# Fitting a minibinder to an archaeal initiation factor 1A

How can a small helical protein grip a surface where greasy side chains sit among charged ones? Nonpolar groups favor burial, but any charge or backbone group covered along with them loses its water and needs a new partner. The site studied here, on translation initiation factor 1A from unclassified Theionarchaea, posed this problem with its mix of tryptophan, methionine, valine and several arginines. Every structure and outcome described here is a model's prediction, with no experiment behind it.

Target sequence, possibly one domain of the protein: MRILAKNRTESDQIGRIRFPKGREVIGRVVQMMGYGKMTVKCTDGKIRLCRIPGRFRNRLWIRVNDMVLVKPWELAEDEKGDIIYRYTRAQSHWLERKKKIRL

Starting binder, a 67-residue design with three helices: SDEEEIFEEAQREYQEQFQRFLREVREQGGRNYEERLERFNRRFDRFLERNYPRFWRRYILPDLEDD

Co-folded model of the target and the binder:
Amino acid sequence: MRILAKNRTESDQIGRIRFPKGREVIGRVVQMMGYGKMTVKCTDGKIRLCRIPGRFRNRLWIRVNDMVLVKPWELAEDEKGDIIYRYTRAQSHWLERKKKIRL
Amino acid sequence: SDEEEIFEEAQREYQEQFQRFLREVREQGGRNYEERLERFNRRFDRFLERNYPRFWRRYILPDLEDD
């Protein structure tokens, strides 16, 4: 075994990446607004006020500059959304390089 | 639970320190925002390691080791 403790491959990281489905979009957290809300600049060019849904309360640690997966609300879909996933730093780098996501 | 309380404490501290960071950035006209943000994030990670070590091991350390 020539590979050090970091023998995980890019394929392992890809296999664990949660990709957008349907109306979901990827975004980058721009600002924390308090009260569990944050603004997110999304890949569709929109800036949304997002919150963490109750089922993820205290399970997602999100800070400014994290990449996240957003599910826009049905009403006010261009302005509001729910955070449903946080990408790790490795996943974020992969998305930027391989999927050419610029946020 | 104790984990939920610690999570909420870490969130409150992050919000307070980030707001102070933003005020400092605005006073300087927003210069070097990305570099200053990276420095702030590293400082906050060290704050978590010192003050909330179990939280840090659960939420911060894995992201650092992914490199």

Initially, the binder's Phe7, Ala10, Gln11, Tyr14, Phe44, Phe55 and Tyr59 gathered around Trp61 in a target loop. Binder Phe18 and Leu37 rested against target Val64, while binder Glu8, Asp45, Asp63 and Asp67 paired with target Arg57, Arg63, Arg86 and Arg89, respectively. Each mutant was made from the running best and compared with it. All substitutions were in the binder.

## Arg58 to Lys

This substitution in helix 3 was predicted to be neutral, and the starting design remained the running best. Both side chains are positive, and neither engaged the target consistently. Elsewhere, binder Glu38 and Asn41 gained hydrogen bonds while Asp67 lost its salt bridge, to no net effect.

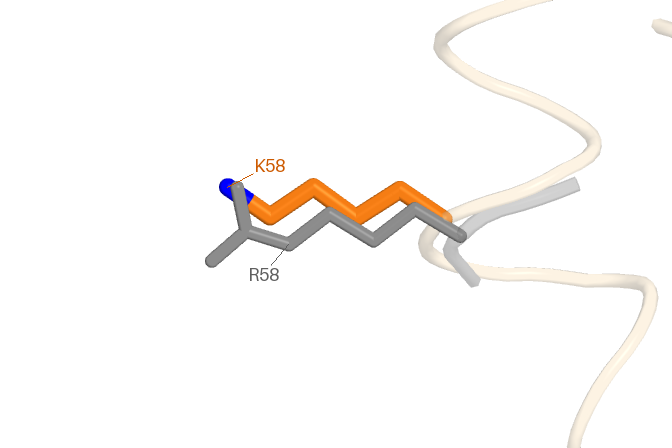
Arg58 to Lys, with the old side chain gray and the new one orange; target residues, blue in the close-ups, are too distant to appear here. Throughout, dashed lines are the polar contacts of just the one model drawn; the text goes by what most predictions agree on, which may be fewer bonds.

## Phe18 to Glu

Replacing Phe18 in helix 1 with Glu gave a predicted loss. The ring had rested against target Val64, whereas Glu lay against target Met32. A carboxylate is costly to strip of water, and these nonpolar neighbors probably offered little in return.

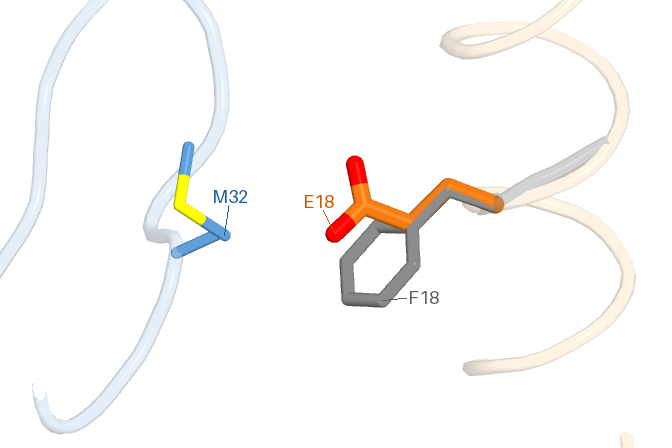
Phe18 to Glu beside target Met32, with the old binder overlaid on the new pose.

## Gln17 to Arg

The mutant with Arg17 in helix 1 outperformed in silico and became the running best. Neither Gln nor Arg made lasting contact with the target. Binder Asn41 gained a hydrogen bond to the backbone of target Val64, but that bond had also appeared in the neutral Lys58 mutant, so the contacts left the gain unexplained.

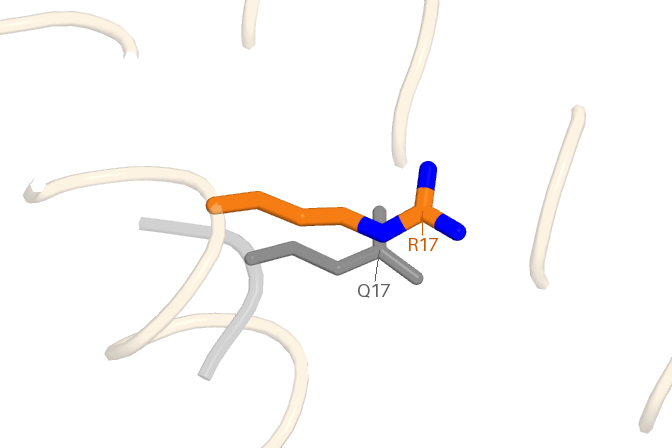
Gln17 to Arg, with no target residue near enough to draw.

## Asp45 to Asn

Changing Asp45 in helix 2 to Asn was predicted to be strongly deleterious. Its salt bridge with target Arg63 became a hydrogen bond, and binder Tyr14 and Gln15 lost contact with target Met32. A new hydrogen bond from binder Glu65 to target His93 did not compensate. Since Asn is nearly the same shape as Asp, the missing charge was the likely cause.

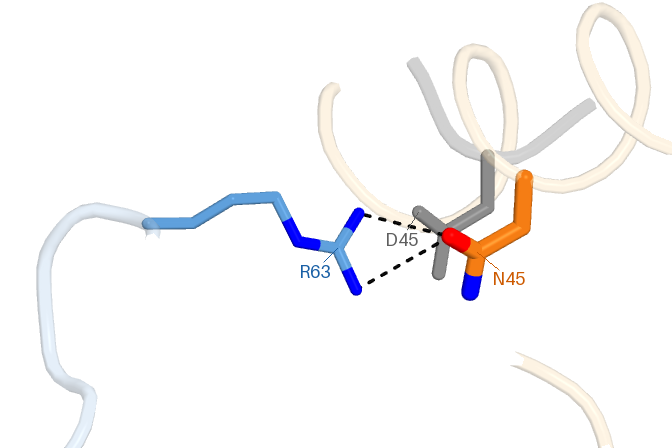
Asp45 to Asn beside target Arg63.

## Glu8 to Ala

With Ala at position 8 in helix 1, the mutant underperformed in silico. In the running best, Glu8 only grazed target Arg57 and Asn58. Ala engaged neither, and binder Asn41 also stopped resting against target Arg63. Even a loosely placed acid may help near an arginine-rich loop, because charges attract at a distance.

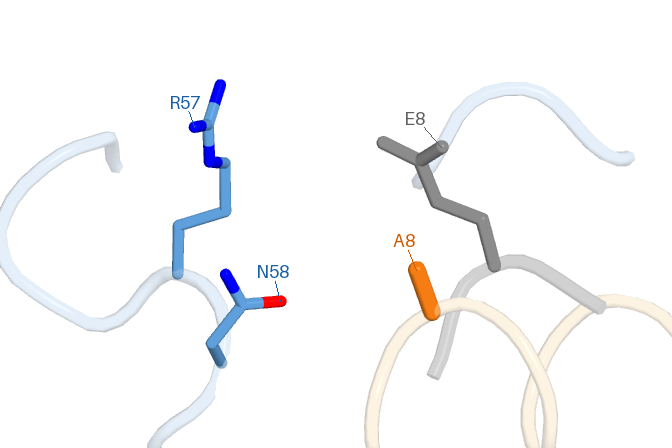
Glu8 to Ala near target Arg57 and Asn58.

## Phe7 to His, Phe18 to Met and Phe44 to Ile

Together, these substitutions brought a large predicted loss. His7 hydrogen-bonded to the backbone of target Asn58 but gave up the phenyl ring's contacts with target Leu60 and Trp61. Met18 lay against target Met32 instead of Val64, and Ile44 left Trp61, merely brushing target Arg63. Binder Tyr14 also lost its hydrogen bond to the Val64 backbone. Uncovering the tryptophan plausibly hurt, though no single substitution could be blamed.

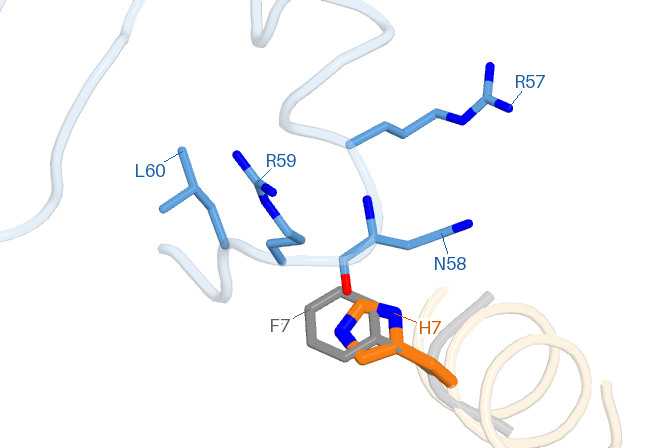
Phe7 to His near target Arg57, Asn58, Arg59 and Leu60, with the old binder overlaid on the new pose.

## Tyr33 to Thr

Thr in place of Tyr33 in helix 2 was predicted to diminish binding. Tyr had made glancing contact with target Val64, and the shorter Thr made none that persisted. So light a contact hardly explained the result. Thr, which branches close to the backbone, may also have suited the helix less well.

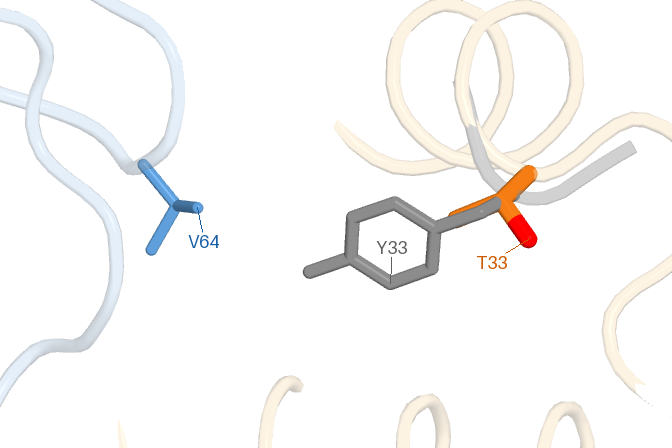
Tyr33 to Thr near target Val64.

## Phe18 to Gln

Gln at position 18 produced a predicted gain, and this mutant became the running best. It kept the contact with target Val64, lay against target Met32 and hydrogen-bonded to the Met32 backbone. Binder Gln15 lost its own bond to that backbone but settled against target Gly34, while binder Leu22 and Ile60 reached target Gln31 and Trp61, respectively. Unlike the Glu tried earlier, a neutral amide can satisfy a backbone group without burying a charge, which probably suited this patch.

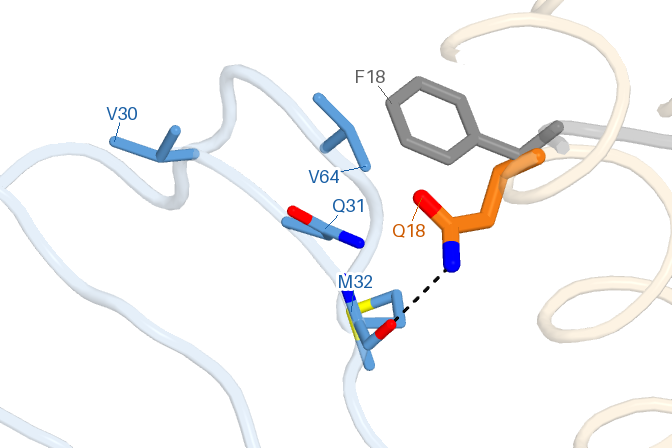
Phe18 to Gln among target Val30, Gln31, Met32 and Val64.

## Asp67 to Gln

Substituting Gln for the C-terminal Asp67 was predicted to be neutral, and the running best stood. The salt bridge with target Arg89 disappeared, as did contacts of binder Tyr14 with target Val64 and binder Ile60 with target Trp61. An ion pair at a chain end is often mobile and well hydrated, which may explain why this one seemed dispensable.

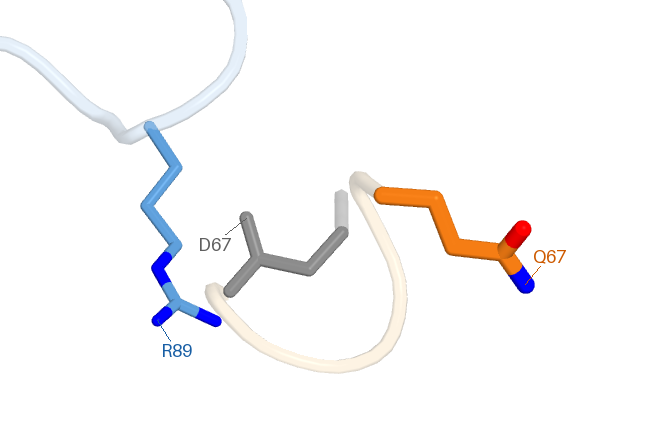
Asp67 to Gln near target Arg89.

## Gln18 to Glu

Turning Gln18 into Glu was predicted to diminish binding sharply. The hydrogen bond to the target's Met32 backbone and the contact with its Val64 were lost, leaving Glu skimming target Met32 and Gly34. Binder Tyr14, Gln15 and Leu48 shed contacts too. The two residues are almost equal in size, so charge again looked responsible.

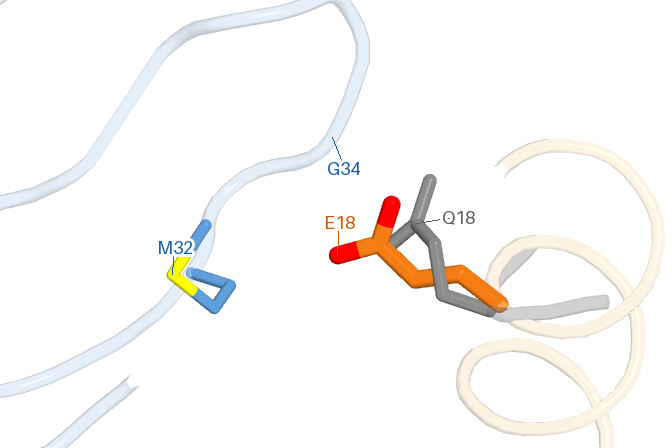
Gln18 to Glu near target Met32 and Gly34, with the old binder overlaid on the new pose.

## Glu4 to Asp, Gln18 to Glu and Gln28 to Glu

This trio in helix 1 underperformed in silico. Asp4 hydrogen-bonded to target Asn58, which Glu4 had only grazed, and position 28 stayed clear of the target. This time Glu18 kept the contacts Gln had made, including the backbone hydrogen bond, although binder Asn41 lost its bond to target Val64. Burying charge at position 18 may be costly even with those contacts intact, but the accompanying substitutions left that uncertain.

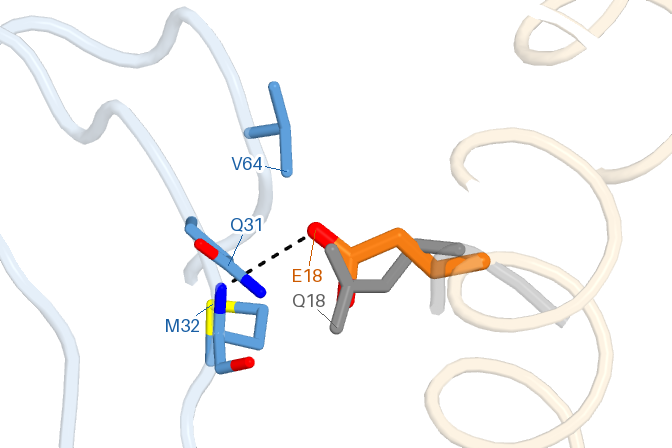
Gln18 to Glu among target Gln31, Met32 and Val64.

## Tyr14 to Phe, Gln15 to Pro and Leu37 to Ile

The combination was predicted to be severely deleterious, and the mutant could not be placed reliably on the target. Tyr14 had touched target Met32, Trp61, Arg63 and Val64 and hydrogen-bonded to the Val64 backbone. Gln15 had lain against target Met32 and Gly34, and Leu37 against target Val64 and Asn65. Phe lacks the tyrosine hydroxyl, Pro disrupts helices and Ile branches differently from Leu, so any could have contributed.

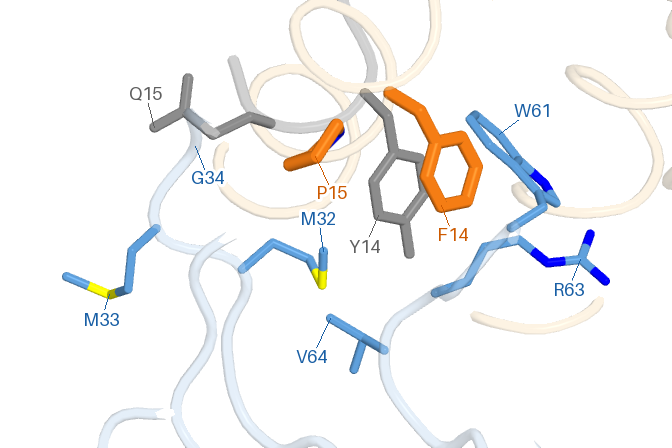
Tyr14 to Phe and Gln15 to Pro, with target Met32, Met33, Gly34, Trp61, Arg63 and Val64.

## Phe7 to Ala

Trimming Phe7 in helix 1 to Ala caused a large predicted loss and left the binder's position uncertain. The ring had nestled against target Asn58, Leu60 and Trp61, a span no methyl group could cover. As this substitution came alone, it pointed to Phe7 as an anchor.

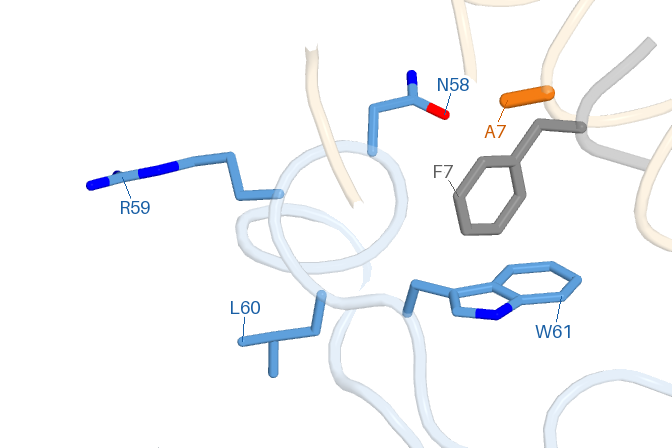
Phe7 to Ala by target Asn58, Arg59, Leu60 and Trp61.

## Glu4 to Asp, Ala10 to Val and Ile60 to Val

These substitutions were jointly predicted to be beneficial, and all were carried into the new running best. Asp4, like Glu, only brushed target Asn58. Val10 kept the contact with target Trp61 using a larger side chain, while Val60 in helix 3 drew back from it. Binder Phe7 extended to target Arg59 and Glu8 hydrogen-bonded to Asn58, although binder Leu48 and Tyr59 lost interactions. The fit around the loop may have improved, but the credit could not be divided.

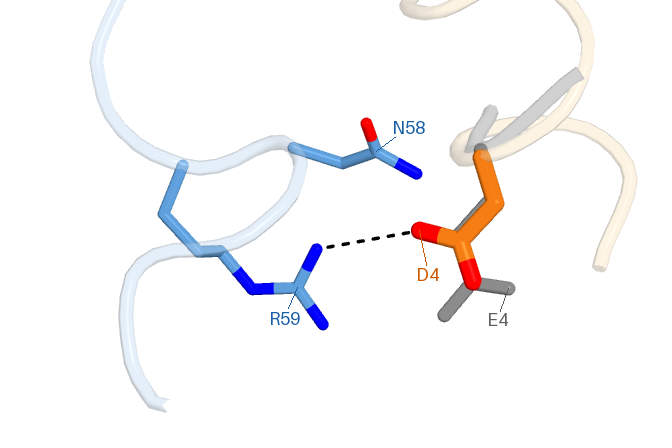
Glu4 to Asp near target Asn58 and Arg59.

## Phe7 to Asp, Gln15 to Asp and Phe44 to Tyr

This mutant underperformed badly in silico. Asp15 still lay against target Met32 and Gly34, and Tyr44 against target Trp61, but Asp7 kept none of the phenyl ring's contacts. Binder Glu8 lost its bonds to target Arg57 and Asn58, and Val10 left Trp61. Losing Phe7 was the likeliest cause, given the Ala result, though it was not isolated here.

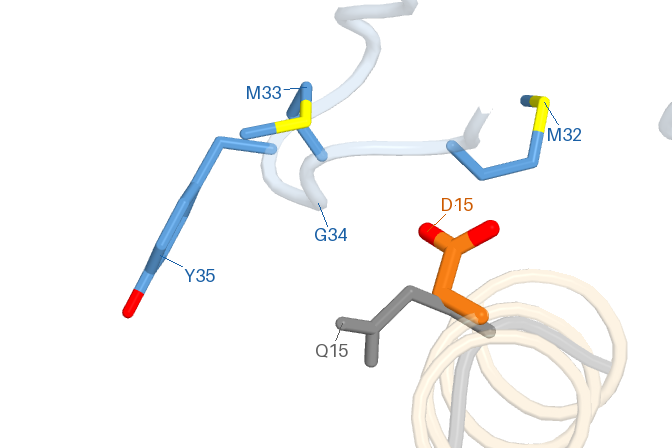
Gln15 to Asp by target Met32, Met33, Gly34 and Tyr35.

## Gln11 to Glu, Tyr14 to Ser and Gln19 to Tyr

A predicted loss followed these substitutions in helix 1. Glu11 and Ser14 only skimmed target Trp61, and Ser reproduced none of the tyrosine's other contacts. Tyr19 gave up the hydrogen bonds Gln had made to target Gln31 and the Met32 backbone. Binder Gln18 and Asn41 also lost bonds to the target backbone. Each substitution thinned the interface, so the cost may have been shared.

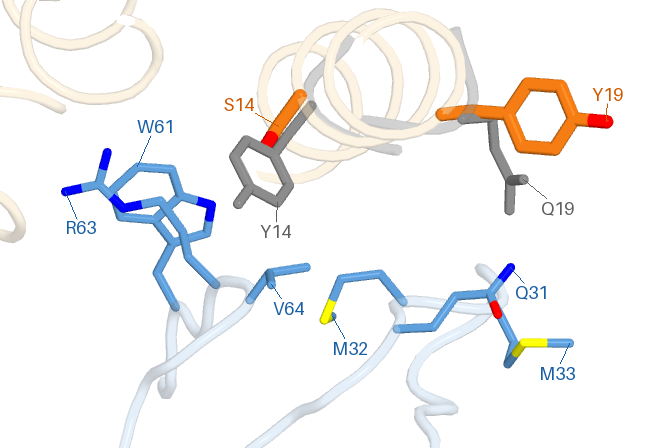
Tyr14 to Ser and Gln19 to Tyr, with target Gln31, Met32, Met33, Trp61, Arg63 and Val64.

## Tyr14 to His, Asp45 to Glu and Leu48 to Pro

This set was predicted to be highly deleterious, and no trustworthy binding arrangement emerged. His is shorter than the Tyr that had reached the target's Val64 backbone, and Glu is longer than the Asp that had paired with target Arg63. Leu48 had only grazed target Trp61, but Pro there could have distorted helix 2. These explanations could not be separated.

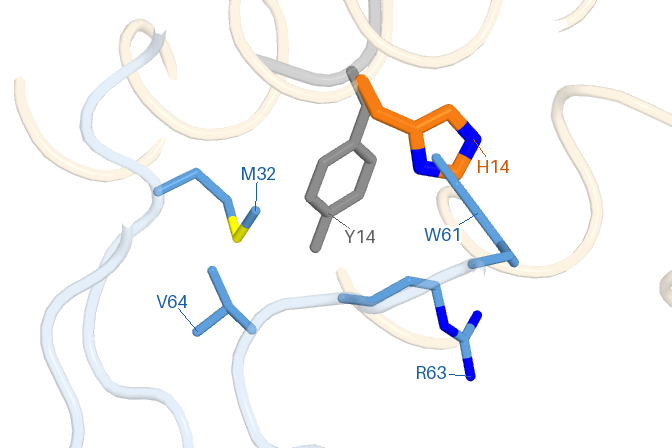
Tyr14 to His by target Met32, Trp61, Arg63 and Val64, with the mutant overlaid on the earlier design's pose.

## Phe7 to Val

Val at position 7 was predicted to diminish binding greatly. Where Phe had lain along the target loop from Asn58 to Trp61, Val merely brushed target Arg57. Binder Glu8 lost its bonds to that loop, and Gln18 its bond to the target's Met32 backbone. Being nonpolar was apparently not enough without the ring's reach and flat face.

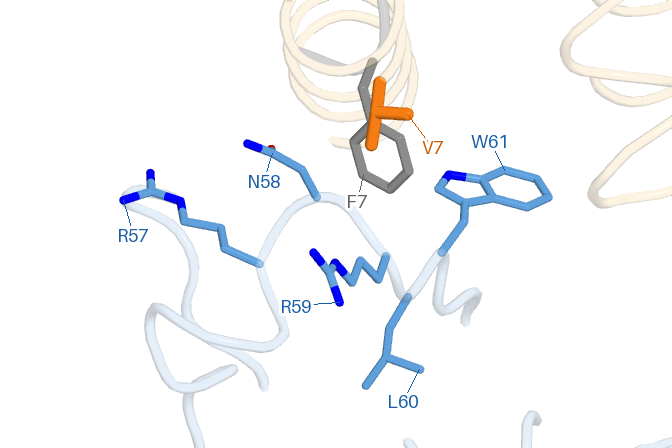
Phe7 to Val beside the target loop from Arg57 to Trp61.

## The resulting design

The overall best carried Glu4 to Asp, Ala10 to Val, Gln17 to Arg, Phe18 to Gln and Ile60 to Val. It far outperformed the starting design in silico, and its interface was predicted with confidence.

Final sequence: SDEDEIFEEVQREYQERQQRFLREVREQGGRNYEERLERFNRRFDRFLERNYPRFWRRYVLPDLEDD

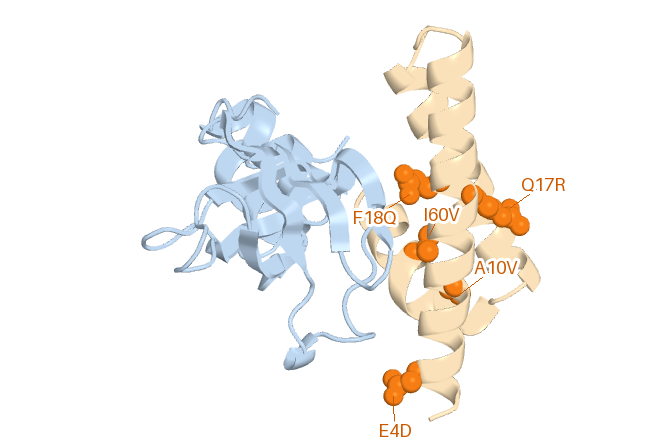
The final complex, with the target pale blue, the binder pale orange and side chains that differ from the start as orange spheres.

## What the predictions favor

The predictions favor a largely aromatic cradle for target Trp61, formed by binder Phe7, Val10, Gln11, Tyr14, Phe44, Phe55 and Tyr59. The evidence is firmest for Phe7, where both Ala and Val brought large predicted losses. Tyr14 links this cradle to the target's Val64 backbone and seems worth keeping, although it was never changed alone.

Beside target Met32 and Val64, they favor a neutral amide at binder position 18 that combines nonpolar contact with a backbone hydrogen bond. Binder Gln19 and Asn41 also bond to the target backbone there. Acids are favored at position 45, facing target Arg63, and at position 8, near target Arg57, whereas the one at position 67 appears optional. Arg17 and Tyr33 are preferred for reasons the contacts leave unclear.

The changes to avoid are shrinking Phe7, placing Glu at position 18, neutralizing Asp45 and, probably, putting proline within the helices.